The target is nicotinamide-nucleotide amidohydrolase PncC from Planctomycetaceae.

Target sequence: MLPEFLIQAATQVKGALTRQGQRLVLAESCTGGLVANLLTSLPGISEYFCGSAVVYRWDTKMKWLGVKPETLEEYTDVSIETACEMALGVLRQTPEASVAASITGHLGPDAPQQQDGVICIAVAMRTVPGFDSPPELFTVKTFQCDALMEEMPLDIQTGADFTLRQHRQLAAARQMLNLILSALEPSA

Starting minibinder sequence: MRQYLIFDPVDDRWHTVEVDDDGSMSEKDRRIFERLREKRREVLGEPLDIDDLDDAVNTVRVD

Co-folded model of the target and the binder:
């Protein structure tokens, strides 16, 4: 069963896509396709959601999305630089889309302390769908899942049904949806 | 200190560039900034000013 607060966040994104006539494509790493799952649970989404590339390892980031090996070597797979290339790459590969978002991160719990729970999310856009309208980076941000988890509903925060890694994944999926929404409707 | 993701037209990659409060940058970051500045001069006829980074094309503030 998908948590209601996540369904609500996905519903807001669908609403924004509908109002603006835009189509969304995703590049997911640490969320494993959860954001795509949330969106595809909504009736009528097929007009506004193109798909998601789940690029969990370096090789799929490089081969599917064109993430550069130099970027992965210099900044690692959990970085705003890698998130940027993921979002631009998935948008380039999806001519019918006008908006892309990407997420990469360490959900842990065994990552080094400064990296444990860190996620990076990027949003890229193009003015007109198609091969002649190059993708442009719109925003990119770093978040700490532990702080995001404090903003989740209290019953989710205190629920015994999820591990720390799973709680972080829920928070990450919500934040990806929230950043997409903010990018689609910046003054709302 | 401000942080930006800046497109380097030489390697076609985006790099984090840090700008101190007085406008100074490390030597590596300054080279990336100068390469984008020169490209903008070629394309638009106007050099990129460090004070315009929040609003410039091919830059994104990341804090």
């Amino acid at each position: 069963m998908l948590p209601e607060f996540l369904i609500q966040a996905a519903t807001q994104v669908k609403g924004a896509l509908t109002r603006q006539g835009q189509r969304l494509v995703l590049a997911e790493s640490c969320t494993g396709g959860l954001v795509a799952n949330l969106l595809t649970s909504l009736p009528g989404i097929s007009e506004y959601f193109c798909g998601s590339a789940v690029v969990y390892r370096w090789d799929t980031k490089m081969k599917w999305l064109g993430v550069k090996p130099e970027t992965l070597e210099e900044y690692t797979d959990v970085s705003i630089e890698t998130a940027c290339e993921m979002a631009l790459g998935v948008l380039r590969q999806t001519p019918e889309a006008s908006v892309a978002a990407s997420i990469t991160g360490h959900l842990g719990p065994d990552a080094p302390q400064q990296q444990d729970g860190v996620i990076c999310i990027a949003v890229a856009m193009r003015t007109v769908p198609g091969f002649d309208s190059p993708p442009e980076l719109f925003t990119v941000k770093t978040f700490q899942c532990d702080a995001l988890m404090e903003e989740m509903p209290l019953d989710i925060q205190t629920g015994a049904d999820f591990t720390l890694r799973q709680h972080r994944q829920l928070a990450a999926a919500r934040q990806m949806l929230n950043l997409i929404l903010s990018a689609l409707e910046p003054s709302a | 200190m401000r942080q930006y993701l800046i497109f380097d037209p030489v390697d076609d990659r985006w790099h984090t560039v840090e700008v101190d409060d007085d406008g100074s940058m490390s030597e590596k970051d300054r080279r990336i900034f100068e390469r984008l500045r020169e490209k903008r001069r070629e394309v638009l006829g106007e050099p990129l000013d460090i004070d315009d980074l929040d609003d410039a094309v091919n830059t994104v503030r990341v804090d």

Each reported effect rests on a modelled interface, so structures and outcomes alike are computed, not measured.

## Variant 1: T16Q

The complex between the target and the T16Q variant is predicted to be about as tight as that of the starting design, which remains the current lead. T16, on the binder's second strand, hydrogen bonds to target E81 through both backbone and side chain. The longer glutamine loses both bonds and only grazes target I80 and E81. Binder V60 picks up target F138, while binder V62 loses target V140. The contacts do not make clear why the lost bonds cost so little.

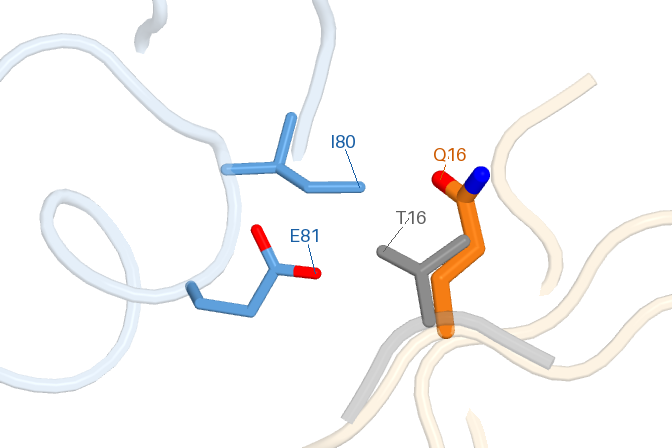
T16Q beside target I80 and E81, with the old side chain in gray, the new one in orange and target residues in blue. In every panel, a dashed line is a polar contact in that particular model; the description keeps to bonds found in a majority of the models.

## Variant 2: D12Y

With D12Y, predicted binding worsens. Binder D12, also on the second strand, makes a backbone hydrogen bond to K68 in a target loop, whereas tyrosine hardly reaches that residue. A bulky, uncharged ring may shift the backbone here, and it gives up aspartate's attraction to the lysine. The edit is not kept.

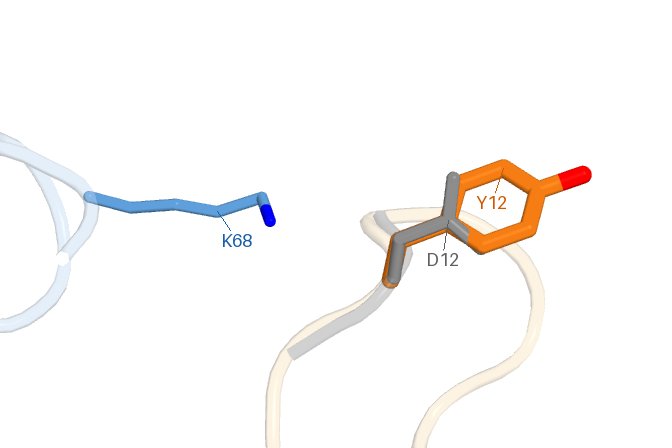
D12Y beside target K68.

## Variant 3: L5F

The modelled interaction between the target and the L5F variant suffers badly. L5, on the binder's first strand, rests against I80, E81 and C84 of a target helix. Phenylalanine keeps these contacts and also reaches target L137 and V140, but binder W14 loses target L88 and binder V62 loses target V140. The ring probably crowds its neighbors out of place, so one residue gains contacts at the expense of the whole patch. Leucine stays.

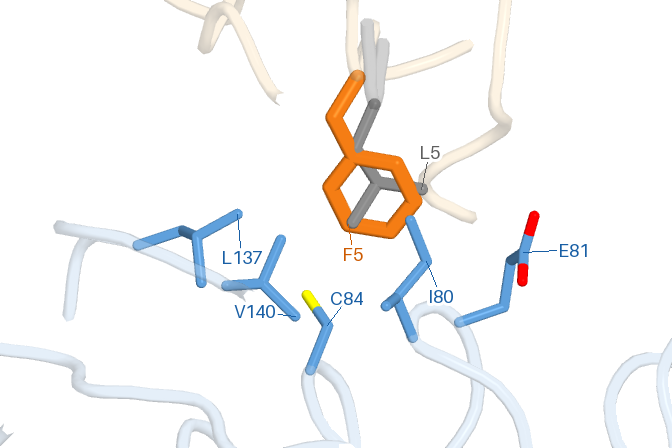
L5F among target I80, E81, C84, L137 and V140.

## Variant 4: D12T and R13Q

The affinity of the D12T, R13Q variant is estimated to be far lower than that of the current lead. In the lead, binder D12 bonds to target K68, while binder R13 lies against target K68 and E70 and forms a salt bridge with E74. The variant cannot be placed reliably on the target, so its contacts are unknown. Losing the positive charge beside two glutamates is a plausible cause, but the edits cannot be separated here. Both are dropped.

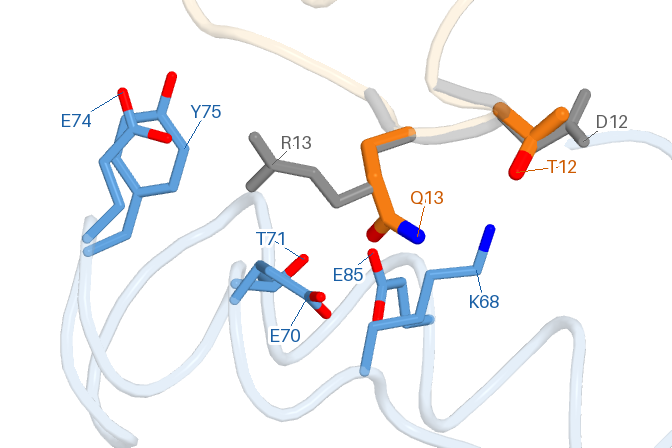
R13Q and D12T, laid onto the earlier design's pose, with target K68, E70, T71, E74, Y75 and E85.

## Variant 5: T16Y

As for T16Y, the binder is predicted to end up binding much worse. Threonine's two hydrogen bonds to target E81 give way to a complex with no dependable arrangement. Glutamine lost those bonds at little cost, so the likelier problem is a large, rigid ring that cannot bend away from the target helix. The current lead is unchanged.

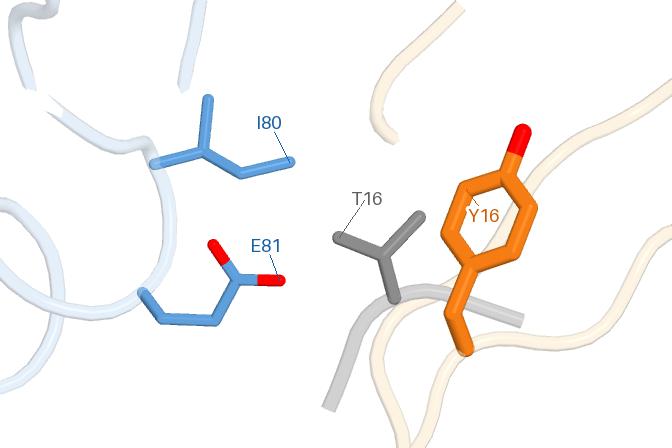
T16Y beside target I80 and E81.

## Variant 6: T16S and K28I

If T16S and K28I are introduced together, binding is expected to stay about the same. Serine keeps a side-chain hydrogen bond to target E81, though the backbone bond disappears. On the binder's helix, isoleucine gives up K28's salt bridge with target E74 and finds no lasting contact, while binder L5 gains target V140. The edits could each be neutral or could offset one another. The pair is not adopted.

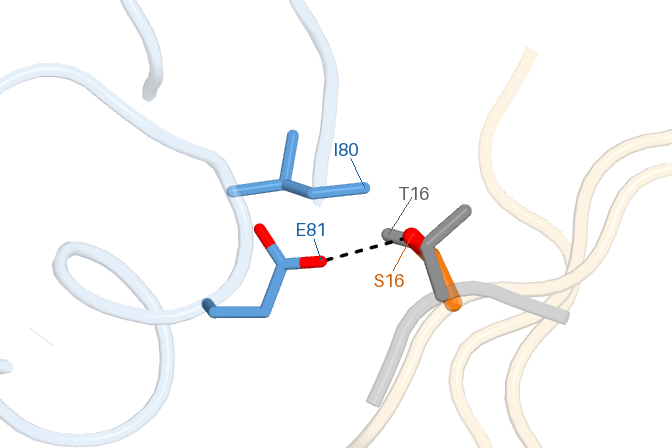
T16S beside target I80 and E81.

## Variant 7: R13K

The complex between the target and the R13K variant is predicted to be far less tight than that of the current lead. Arginine's contacts with target K68, E70 and E74 are replaced by a placement too uncertain to interpret. Lysine retains the positive charge, so charge alone is evidently not enough. Arginine's longer reach and flat guanidinium group, which can donate several hydrogen bonds at once, probably matter. R13 stays.

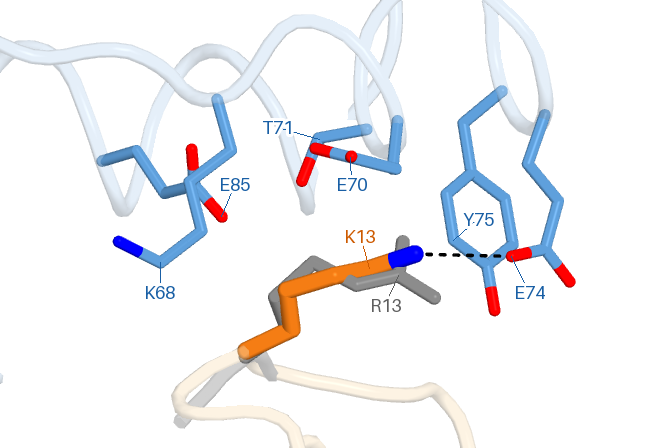
R13K with target K68, E70, T71, E74, Y75 and E85.

## Variant 8: D12L and R13H

With D12L and R13H, predicted binding worsens sharply. The lead's bond to target K68 and salt bridge with target E74 have no identifiable replacements, because no trustworthy complex emerges. Histidine is shorter than arginine and mostly uncharged, so the result fits a need for arginine at binder position 13, although D12L may contribute. Neither edit is kept.

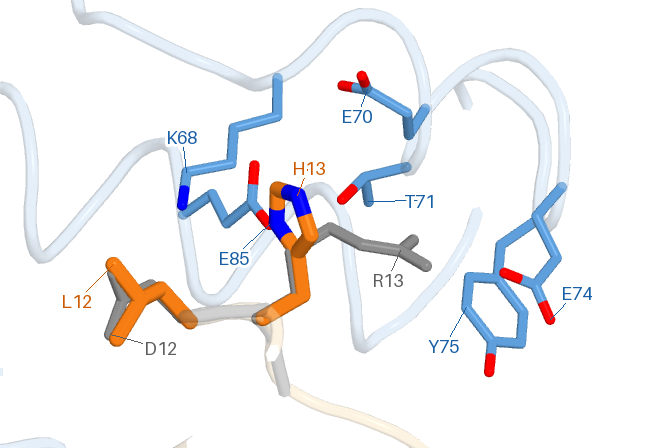
R13H and D12L, laid onto the earlier design's pose, with target K68, E70, T71, E74, Y75 and E85.

## Variant 9: T16S

The modelled interaction between the target and the T16S variant benefits. Serine preserves both of threonine's hydrogen bonds to target E81 while shedding a methyl group, which may let the strand settle more comfortably against the target helix. Binder L5 gains target V140, and binder D12 forms a salt bridge with target K68.

Binder K28 loses its salt bridge with target E74, so that pairing appears dispensable. Comparison with variant 6 suggests that K28I cancels serine's benefit for some other reason. T16S is carried forward, and this variant becomes the current lead.

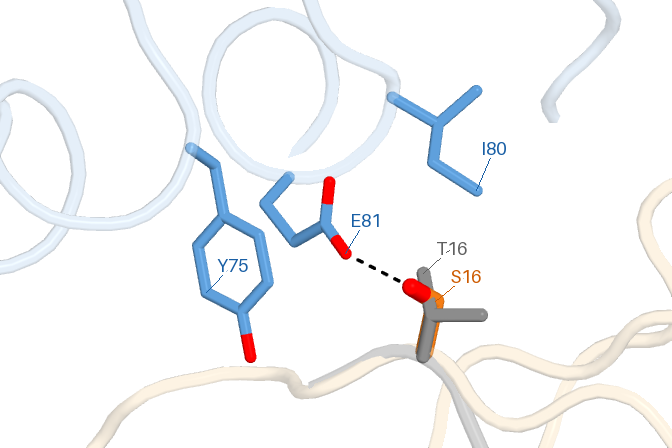
T16S with target Y75, I80 and E81.

## Variant 10: D11T and D63N

The affinity of the D11T, D63N variant is estimated to be higher than that of the current lead. Binder position 11, in a loop, only brushes target K68 before and after. At the binder's C-terminus, D63 makes a backbone hydrogen bond to K141 on a target strand. Asparagine barely meets K141, and binder V62 supplies a backbone bond to it instead. The salt bridge between binder D12 and target K68 is lost.

Removing two negative charges may suit a target face rich in glutamates, and the shifted backbone bond may also help, but neither edit can be credited alone. Both join T16S in the current lead.

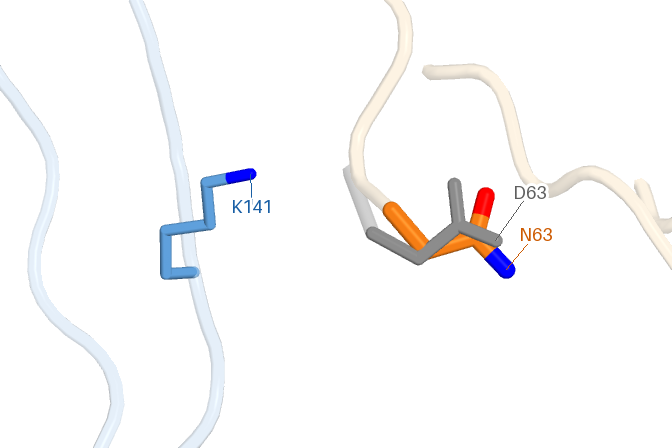
D63N beside target K141.

## Variant 11: V17I and V57S

As for V17I with V57S, the binder is predicted to bind about as well as before. Position 17 lies on the binder's second strand and position 57 in a loop, and neither has a persistent target contact before or after. The added methyl and the new hydroxyl apparently have nothing on the target to act on. The pair is not adopted.

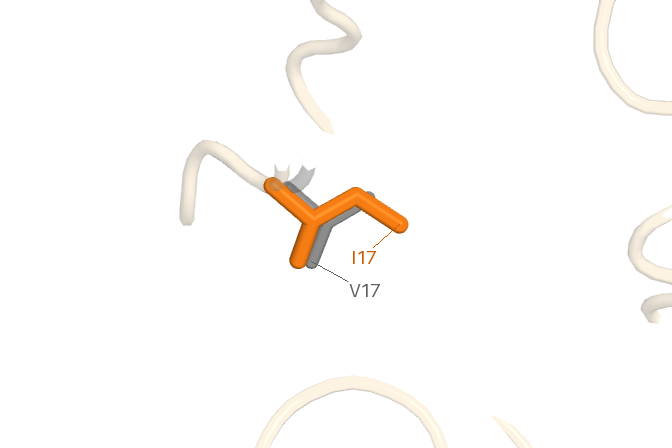
V17I, with no target residue close enough to be drawn.

## Variant 12: D51A and T59V

If D51A and T59V are introduced, binding is expected to stay about the same. Neither the binder loop position 51 nor position 59 on its third strand engages the target, with old or new side chains. This pair also removes an aspartate, which suggests that reducing negative charge does not help everywhere. The current lead stands.

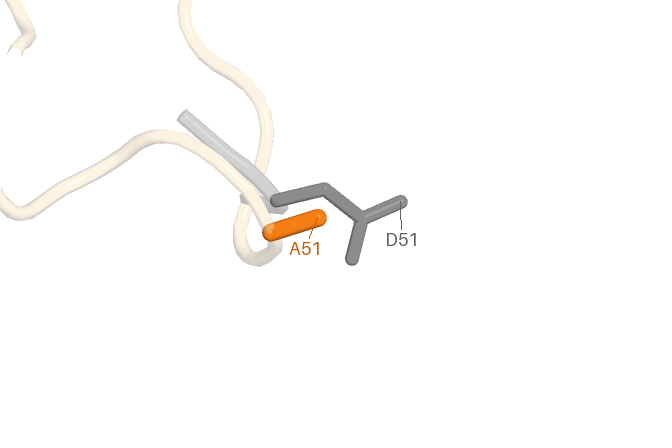
D51A, with no target residue close enough to be drawn.

## Variant 13: V17I and D51A

The complex between the target and the V17I, D51A variant is predicted to be as tight as that of the current lead. Both binder positions again stay clear of the target. Binder V60 gains a contact with target T139, with no evident benefit, and the edits are not kept.

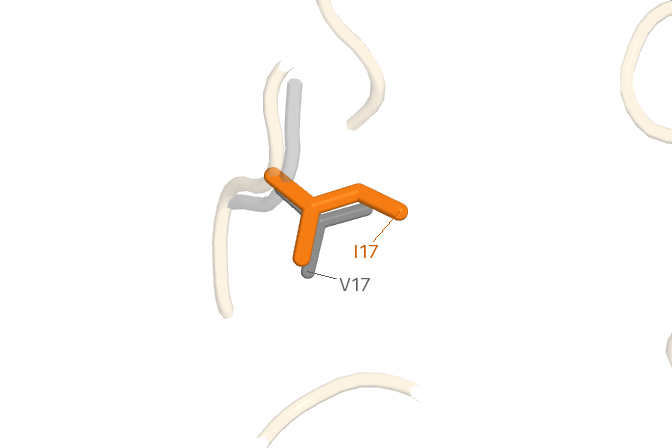
V17I, with no target residue near enough to appear.

## Variant 14: L5A and D51A

With L5A and D51A, predicted binding worsens. Binder L5 fits against target I80, E81, C84 and V140, whereas alanine only skims I80, C84, L137 and V140. Position 51 still has no target contact. Binder D12 regains its backbone bond to target K68, and binder K28 engages target E74 and Y75, while binder R13 loses a hydrogen bond to the backbone of target E70.

D51A was tolerated in two other pairings, so the likely cause is the space left by removing leucine, for which the new polar contacts do not compensate. Both edits are dropped.

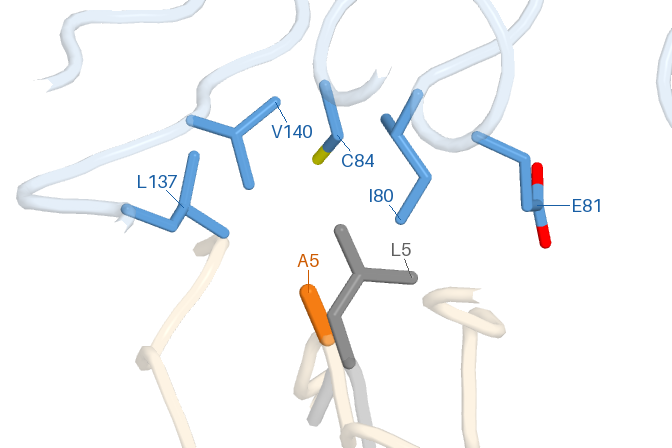
L5A among target I80, E81, C84, L137 and V140.

## Variant 15: E18V and R40Y

The modelled interaction between the target and the E18V, R40Y variant is essentially unaffected. E18 on the binder's second strand and R40 on its helix make no regular contact with the target, and neither do their uncharged replacements. The current lead is retained.

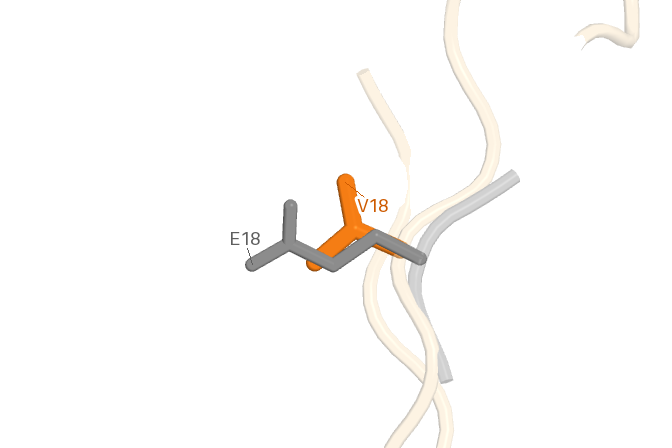
E18V, with no target residue close enough to be drawn.

## Variant 16: V57S

The V57S variant's affinity is estimated to be close to that of the current lead. Neither valine nor serine at this binder loop position holds onto the target, consistent with variant 11. The edit is not carried forward.

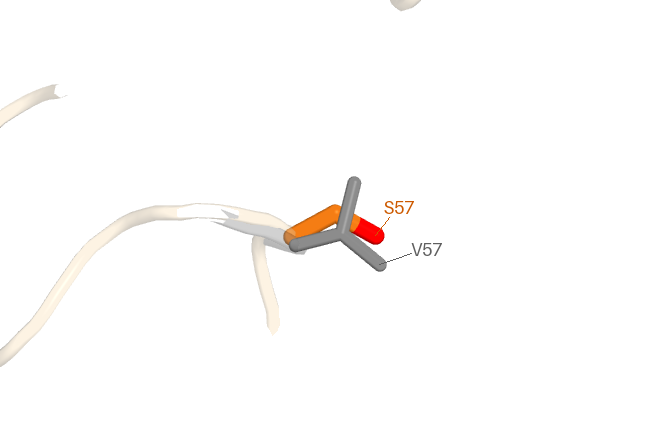
V57S, with no target residue close enough to be drawn.

## Variant 17: D49S

As for D49S, the binder is predicted to bind about as well as before. This binder loop position has no stable target contact as aspartate or serine. Binder R13 loses its hydrogen bond to the backbone of target E70, suggesting that this particular bond contributes little. The current lead stays.

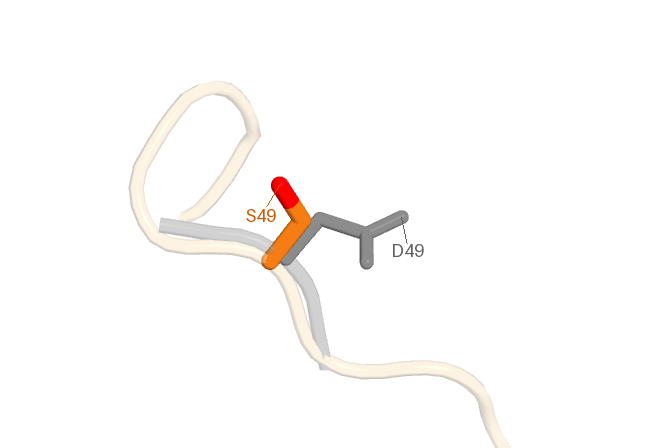
D49S, with no target residue close enough to be drawn.

## Variant 18: L5A and E38A

If L5A and E38A are introduced, binding is expected to weaken. Alanine again replaces leucine's close fit with glancing contacts, here to target I80, L137 and V140. Position 38, on the binder's helix, is off the interface either way. Binder D12, R13 and K28 rearrange as in variant 14. The same outcome with a different partner edit strengthens the case against L5A, and the pair is dropped.

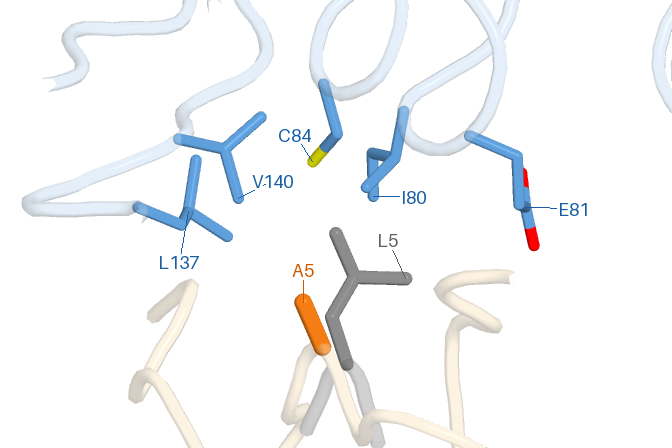
L5A with target I80, E81, C84, L137 and V140.

## The final design and what the target wants

The best design is variant 10, carrying D11T, T16S and D63N. Its interface is modelled with confidence, and it is predicted to bind far better than the starting design.

Final sequence: MRQYLIFDPVTDRWHSVEVDDDGSMSEKDRRIFERLREKRREVLGEPLDIDDLDDAVNTVRVN

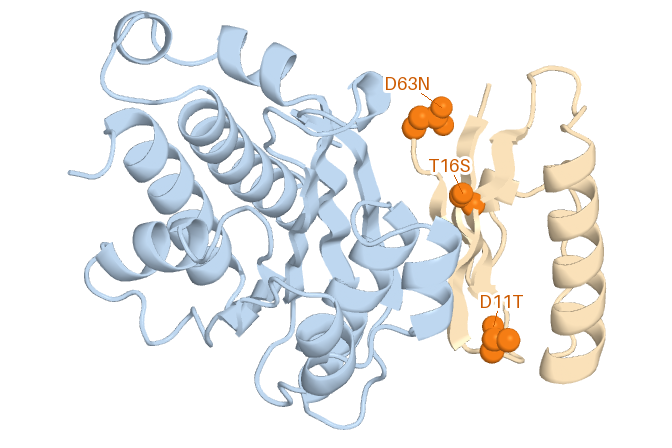
The whole final complex, with the target in pale blue, the binder in pale orange and side chains that differ from the start as orange spheres.

The predictions favor a binder whose strands cover a largely hydrophobic patch and satisfy its polar rim. On the patch, binder position 5 is best served by leucine against target I80, E81, C84 and V140, since phenylalanine appears too large and alanine too small. Binder W14 covers target C84, L88 and L137, V60 meets L137, and V62 covers I80 and V140 while bonding to K141 through its backbone. Binder Q3 also rests on I80. These last four residues were never edited, so their importance is inferred from contacts alone.

On the rim, the predictions favor arginine at binder position 13, which lies against target K68 and E70, hydrogen bonds to T71 and forms a salt bridge with E74. Even lysine fails to substitute. Position 16 does best with a small hydroxyl side chain bonding to target E81, serine ahead of threonine, and the unedited binder H15 adds a hydrogen bond to target Y75. Neutral residues at binder positions 11 and 63 are favored as a pair.

The changes to avoid are replacing R13, shrinking L5, and placing the aromatic rings tried at positions 5, 12 and 16. Edits confined to positions away from the interface leave predicted binding about where it was.